# Fitting a minibinder to a LysM protein

A tryptophan, with its broad, flat indole ring, sits near the start of a helix in our target, a LysM peptidoglycan-binding domain-containing protein from Bacteroidia. Opposite this protein we place a helical minibinder of 73 residues.

Target sequence: MNSVVVKKGETLLQISKKYGCSIEDLKNWNNLKGNNIKINQRLVVSRSNSSKDTTTVQEKSTKGKLKYYTVKEGDTLWEIAQQFDGVTVEDIKRLNNLKNNKIQKGQRLKIQVIN

Starting binder: SNDGLFEEPFVLFMEADDFDQILKDVREEVPTPELIREFIRFLKRMARRNPKHKKKIDKIISAVEKLLKEVLQ

Computed backbone of the complex, before any changes:
């Protein structure tokens, strides 16, 4: 388990890049409801202790239904996530093993909807 | 294309009540006026494509346009 103390001027975006995690991960690990962090706040940046294989990579405790979406011209992951209740961009990226937000028209994405 | 690069800050803006931290990050990590202009074009596309979010996206556009003016000075 690793944590850091938020320094003056740091944002969730900067911290996520520096420690190789996503903003969504930071929010989940620290129970944040938004992007508000404060100087000297201790922020968990690693979950290596929880990698005791309880997580089959899915990370979701719910076994929602699997749906498929075919990317349309001009789509972003954010727009696609908006179509499915409870689905985030990071959920889609993890389920589809995407390393960045680039997607192509015709690409088929797996979407896991929380019931 | 820079659309994938712009989506991450866009998501942060859409989730935020207060843009101050995000604008600071954009100013530090997007150092050229041209990249800021590209981000504004991306935001305008998102507003057109997503009319139920247009009001909030327009607020983001206004804040980033103000940032662009500050950078050009």
């Amino acid at each position: 388990m690793n944590s850091v103390v938020v320094k003056k001027g740091e944002t969730l975006l900067q911290i996520s890049k520096k420690y190789g995690c996503s903003i969504e991960d930071l929010k989940n690990w620290n129970n944040l409801k938004g992007n508000n962090i404060k100087i000297n706040q201790r922020l968990v940046v690693s979950r290596s202790n929880s990698s005791k294989d309880t997580t089959t990579v899915q990370e979701k405790s719910t076994k929602g239904k699997l749906k498929y979406y075919t990317v349309k011209e001009g789509d972003t992951l954010w727009e696609i996530a908006q179509q499915f209740d409870g689905v985030t961009v990071e959920d889609i990226k993890r389920l589809n093993n995407l390393k960045n937000n680039k997607i192509q028209k015709g690409q088929r994405l797996k979407i896991q909807v929380i019931n | 294309s820079n659309d994938g690069l712009f989506e991450e800050p866009f998501v942060l803006f859409m989730e935020a009540d207060d843009f101050d931290q995000i604008l600071k990050d954009v100013r530090e990590e997007v150092p050229t006026p041209e990249l800021i202009r590209e981000f504004i074009r991306f935001l305008k596309r998102m507003a057109r494509r997503n009319p139920k979010h247009k009001k909030k996206i327009d607020k983001i556009i206004s804040a980033v346009e103000k940032l662009l003016k500050e950078v050009l000075q």

The structures here are modeled, so read every effect on binding as a prediction, not a measurement. Each design makes replacements in the baseline, the best binder so far. The starting binder has no reliable placement on the target, so its contacts are unknown.

## Design 1: Gly4Ala, Glu7Asp, Glu28Tyr, Ser62Lys

Are Gly4Ala and Glu7Asp in the binder's first helix, Glu28Tyr in its second and Ser62Lys in its fourth deleterious to binding?

Prediction: Yes, deleterious. The binder still has no dependable position, so contacts cannot explain the loss.

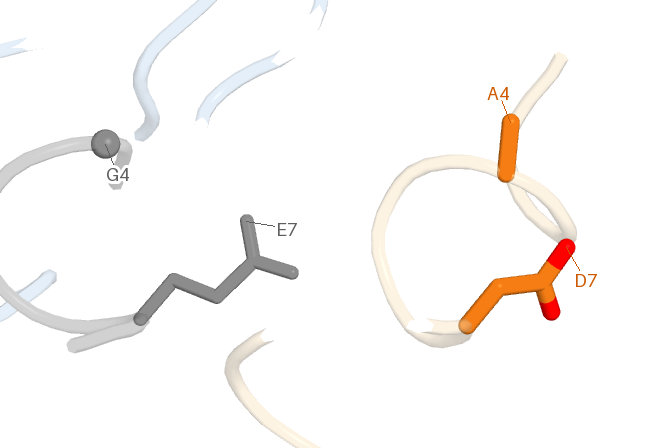
Glu7Asp and Gly4Ala, with the old binder overlaid on the new pose, old side chains gray and new ones orange; target residues, blue in close-ups, are too distant to appear. Each close-up shows one of several predicted models, with close polar atoms joined by dashes; the text follows the consensus of the predictions, so the two can differ.

## Design 2: Glu7Gln, Glu8Asp, Glu28Gln, Phe42Trp

Glu7Gln and Glu28Gln remove charges, Glu8Asp shortens an acid in helix 1, and Phe42Trp enlarges a ring in helix 3. How do they change binding?

Prediction: They erode it. No convincing complex emerges, and no single replacement can be blamed.

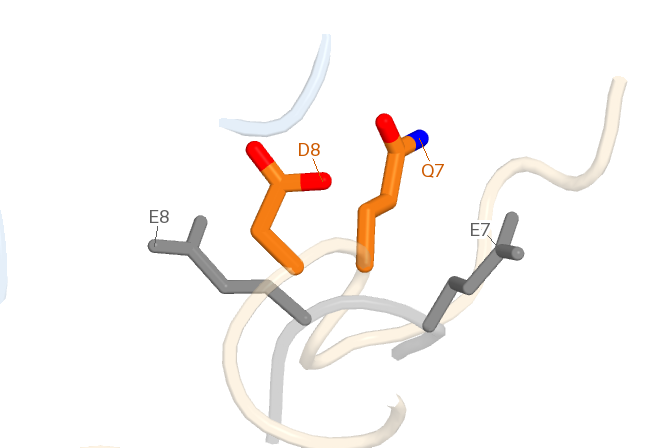
Glu7Gln and Glu8Asp, old binder overlaid on the new pose, with no target residue in range.

## Design 3: Glu8Met, Met14Leu, Ile22His, Arg49Tyr

With Glu8Met and Met14Leu in helix 1, Ile22His in helix 2 and Arg49Tyr in helix 3, is binding increased, decreased or unchanged?

Prediction: Decreased. The placement remains uncertain, and so does the cause.

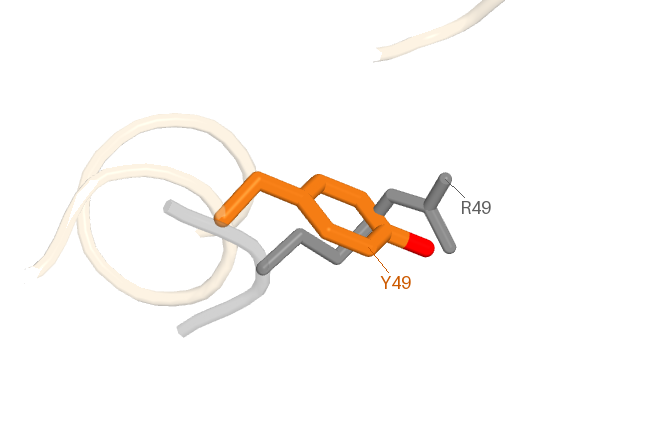
Arg49Tyr, old binder overlaid on the new pose, with no target residue nearby.

## Design 4: Glu29Tyr

Glu29Tyr trades an acid in helix 2 for an aromatic ring. What is the likely effect?

Prediction: Likely no real change. The binder remains unsettled, and the starting sequence stays the baseline.

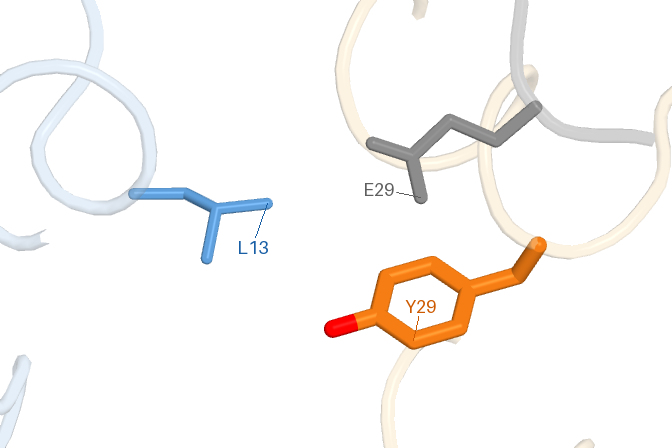
Glu29Tyr near target Leu13, old binder overlaid on the new pose.

## Design 5: Glu7His, Glu8Ala, Ala16Ser

Glu7His and Glu8Ala remove neighboring acids, while Ala16Ser adds a hydroxyl to the loop after helix 1. Good idea or bad idea?

Prediction: Bad idea; modeled binding drops. There are no trustworthy contacts to explain why.

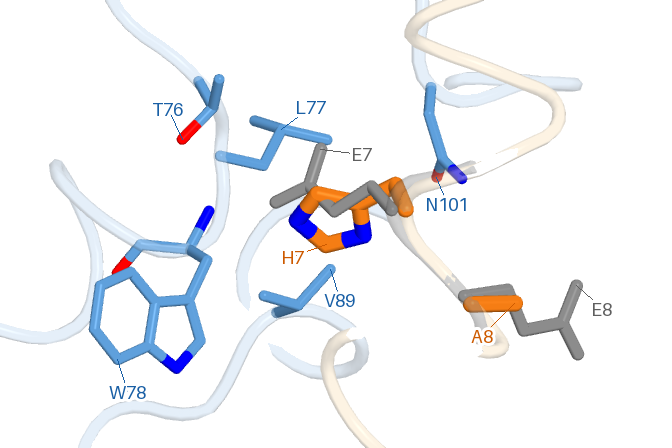
Glu7His and Glu8Ala near target Thr76, Trp78 and Asn101, old binder overlaid on the new pose.

## Design 6: Glu7Gln

Can Glu7Gln alone, which keeps the side chain's length but removes its charge, be regarded as beneficial?

Prediction: No, it is detrimental. The charge may matter here, although neither version has a clear enough placement to show how.

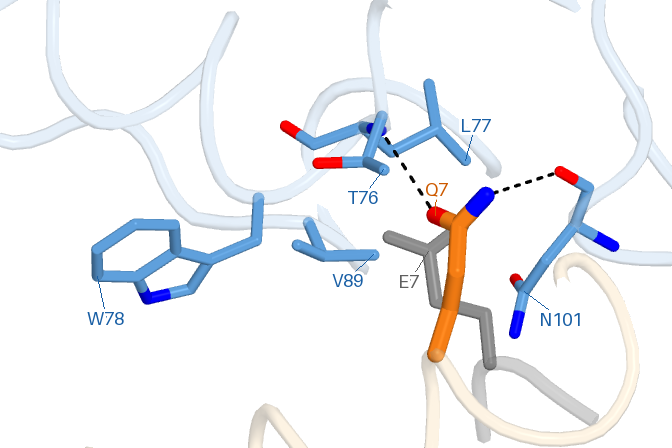
Glu7Gln beside target Thr76, Leu77, Trp78 and Asn101.

## Design 7: Gly4Phe

Gly4Phe puts a large ring early in helix 1, where there is no side chain. Is it deleterious?

Prediction: No; it is advantageous. The binder now takes a defined position, with Phe4 against the target's loop residues Asn101 and Lys102. The added surface plausibly helps seat it, and replacing flexible glycine may also steady the helix. This becomes the baseline.

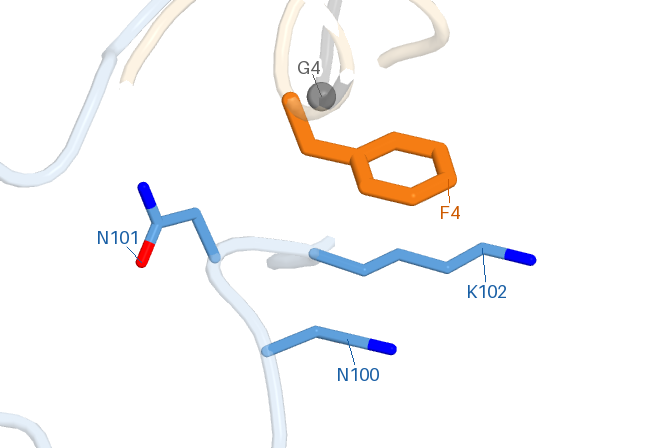
Gly4Phe beside target Asn100, Asn101 and Lys102.

## Design 8: Glu29Tyr

In this baseline, binder Glu29 forms a salt bridge with target Lys17. How does Glu29Tyr change binding?

Prediction: It boosts binding. Tyr29 gives up the bridge and rests against target Leu13. Binder Glu15, Asp17 and Asp18 gain hydrogen bonds through their backbones to the target's Asn35–Asn36 loop, while binder Leu12 leaves target Ile23.

Covering a hydrophobic leucine, together with those bonds, seems to outweigh the losses. The same replacement is neutral in design 4, perhaps because it needs an already seated binder. Tyr29 joins Phe4 in the baseline.

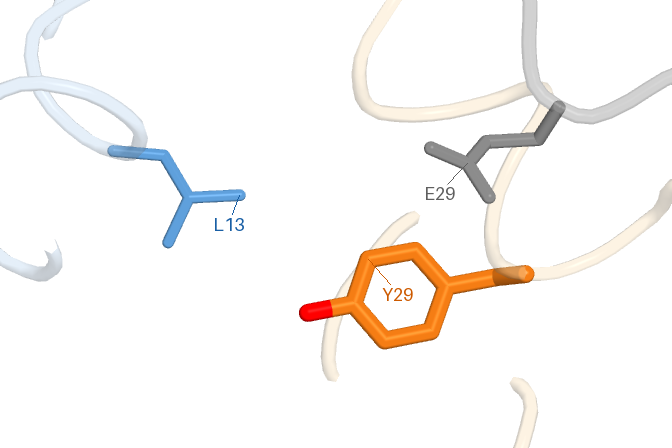
Glu29Tyr and target Leu13, with the old binder superimposed on the new pose.

## Design 9: Phe4Gly, Glu7Asp, Glu28Asn

Binder Phe4 touches target Asn101 and Lys102, and Glu28 pairs with target Lys17. Binder Glu7 nestles among target Thr76, Leu77, Trp78 and Asn101, hydrogen bonding to the Leu77 and Trp78 backbone. Do Phe4Gly, Glu7Asp and Glu28Asn leave binding increased, decreased or unchanged?

Prediction: Greatly decreased. The binder loses its defined position, possibly because several supports are disturbed at once. The baseline stands.

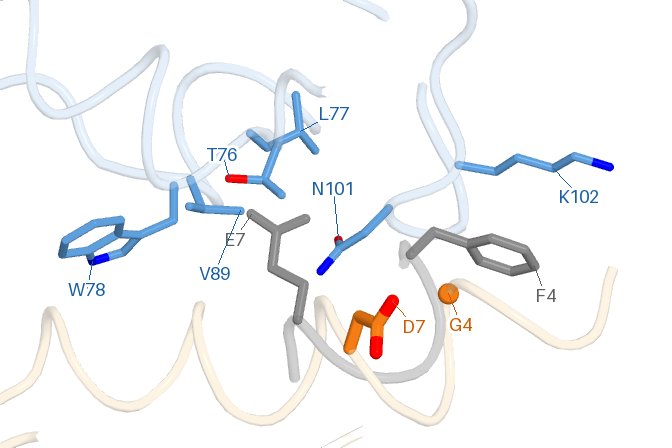
Glu7Asp and Phe4Gly near target Trp78, Asn101 and Lys102, variant overlaid on the earlier pose.

## Design 10: Phe10Met, Asp18Glu, Asp25Asn

Phe10 in binder helix 1 lies against target Trp78, and the backbone of loop residue Asp18 bonds to target Asn36. Asp25 in helix 2 hydrogen bonds to target Thr11 and touches Leu13. What is the likely effect of Phe10Met, Asp18Glu and Asp25Asn?

Prediction: Likely a large loss. No reliable complex remains. These fairly conservative replacements are costly together, though their shares cannot be separated.

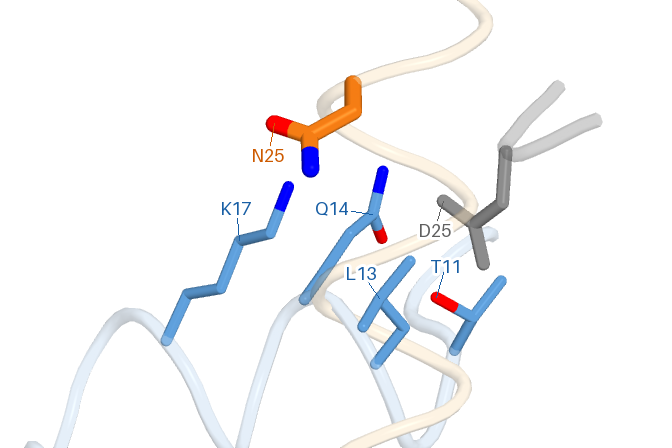
Asp25Asn near target Thr11, Leu13, Gln14 and Lys17, variant overlaid on the earlier pose.

## Design 11: Glu28Asn

Glu28Asn puts a shorter, neutral amide in place of the acid paired with target Lys17. Good idea or bad idea?

Prediction: Bad idea; expected affinity falls. Asn28 finds no lasting partner, and the backbone bonds gained in design 8 disappear. The salt bridge probably helps hold this end of the interface in place.

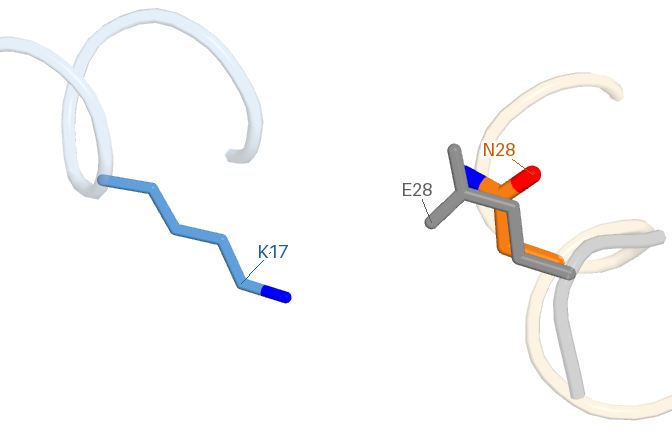
Glu28Asn beside target Lys17.

## Design 12: Glu7Asp

Binder Glu7 reaches the backbone of target Leu77 and Trp78. Can shortening it by one carbon, through Glu7Asp, be considered beneficial?

Prediction: No, it is detrimental. Asp7 keeps the backbone bonds and adds a hydrogen bond to target Asn101, but loses its packing against Thr76, Leu77 and Trp78. Binder Gln21 loses its bond to target Asn36, and binder Arg49 trades a salt bridge with target Asp75 for a bond to the Gly74 backbone. In this background, the shorter acid appears to fit less snugly.

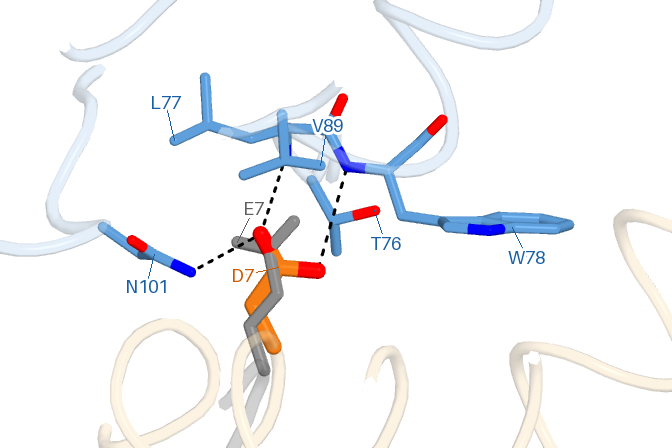
Glu7Asp among target Thr76, Leu77, Trp78 and Asn101.

## Design 13: Phe4Gln

The binder's Phe4 ring leans on target Asn101 and Lys102. Is the polar replacement Phe4Gln deleterious?

Prediction: Yes, deleterious. Gln4 retains only Lys102. Binder Glu7 stops packing against target Trp78, and Glu15 loses its backbone bond to target Asn35. A flexible amide seems a poorer support than the ring.

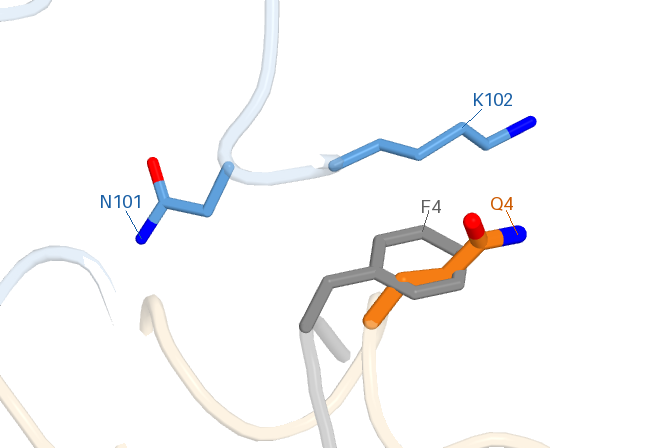
Phe4Gln beside target Asn101 and Lys102.

## Design 14: Glu7His

Glu7His puts an imidazole where the binder's acid meets the backbone of target Leu77 and Trp78. How does binding change?

Prediction: It erodes sharply, and the placement becomes unreliable. Backbone NH groups at the start of a helix suit a carboxylate, which a bulky, mostly neutral histidine probably cannot imitate. Design 8 remains the baseline.

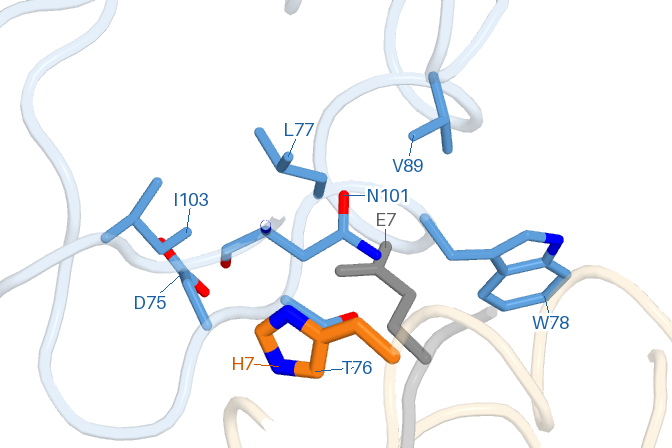
Glu7His with target Asp75, Thr76, Leu77, Trp78 and Asn101.

## Design 15: Phe4Gly, Glu7Asp, Pro9Leu, Gln21Asn

Binder Phe4 meets target Asn101 and Lys102, and Glu7 holds the target's Leu77–Trp78 backbone. Pro9 in helix 1 has no steady partner, while Gln21 in helix 2 bonds to target Asn36 and the Ile37 backbone. After Phe4Gly, Glu7Asp, Pro9Leu and Gln21Asn, is binding increased, decreased or unchanged?

Prediction: Increased. Gly4 only grazes the ring's former partners, and Asp7 keeps the bond to target Leu77 while touching Thr76 and Asn101. Leu9 brushes target Leu13, and Asn21 rests on target Thr11. Binder Glu8 gains a salt bridge with target Lys17 and contact with Asn101, and binder Val11 reaches target Val89. Meanwhile, binder Glu15 loses its salt bridge to target Lys27, and Glu15 and Asp17 lose backbone bonds to the target's Asn35–Asn36 loop.

Removing a proline may let helix 1 settle differently, but no design isolates that replacement. Phe4Gly and Glu7Asp also appear in design 9's large loss, so their company evidently matters. All four carry forward.

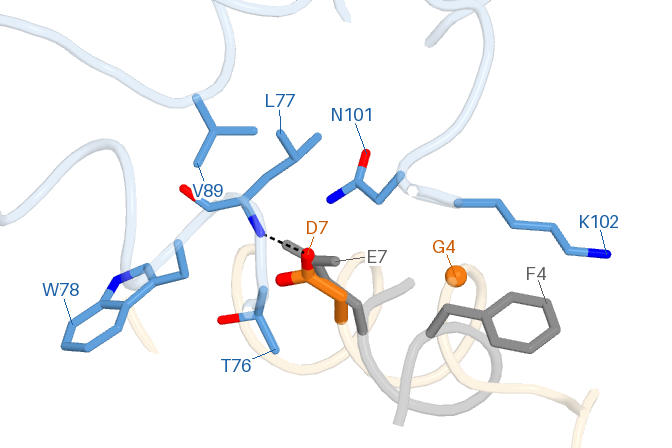
Glu7Asp and Phe4Gly beside target Thr76, Leu77, Trp78, Asn101 and Lys102.

## Design 16: Asp3Ile, Ile22Val, Val71Met

Binder Asp3, Ile22 and Val71, in helices 1, 2 and 4, make no persistent target contact. What is the likely effect of Asp3Ile, Ile22Val and Val71Met?

Prediction: Likely a gain. Ile3 just skims target Thr76, and the others still lack steady partners, so contacts do little to explain it. All three are kept.

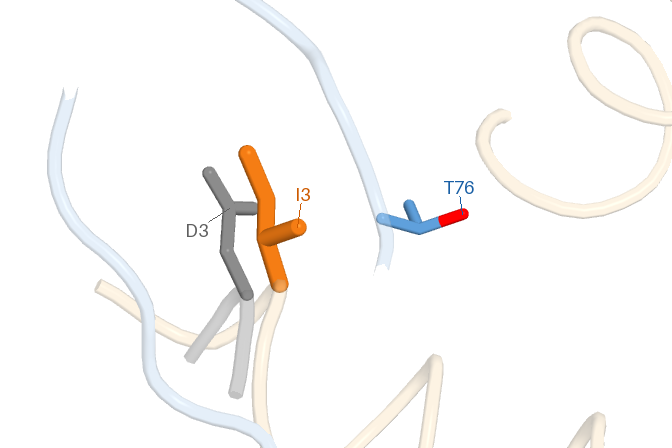
Asp3Ile beside target Thr76.

## The resulting binder

Design 16 is the best overall, predicted to bind far better than the start and with a confidently modeled interface. It carries Asp3Ile, Glu7Asp, Pro9Leu, Gln21Asn, Ile22Val, Glu29Tyr and Val71Met.

Final binder: SNIGLFDELFVLFMEADDFDNVLKDVREYVPTPELIREFIRFLKRMARRNPKHKKKIDKIISAVEKLLKEMLQ

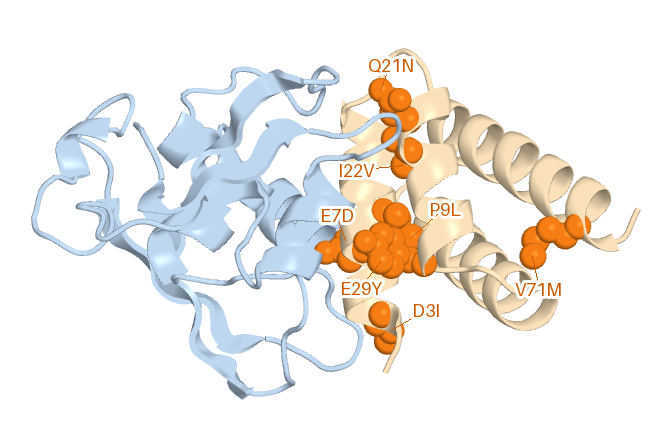
The whole final complex, target pale blue and binder pale orange, with side chains that differ from the start as orange spheres.

## What this target wants

The predictions favor a largely hydrophobic cradle for target Trp78, formed by binder Phe10, Val11, Met14 and Met46 along with Asn50 and His53. Nearby, binder Arg49 pairs with target Glu79. They also favor an acid at binder position 7 to meet the backbone of target Leu77 and Trp78. Glutamate wins the direct comparison, though aspartate serves in the final combination.

Around target Leu13, the favored arrangement has an aromatic Tyr29 and an aliphatic Leu12 on the binder, with Asp25 bonding to target Thr11. Acidic Glu8 pairs with target Lys17, while polar Glu15 and Asn21 bond to target Asn35 and Asn36.

The predictions argue against glutamine or histidine at binder position 7, asparagine at 28, and changing Phe10, Asp18 and Asp25 together. Position 4 depends on context: phenylalanine beats glycine and glutamine in single replacements, and giving it up is favored only alongside Glu7Asp, Pro9Leu and Gln21Asn.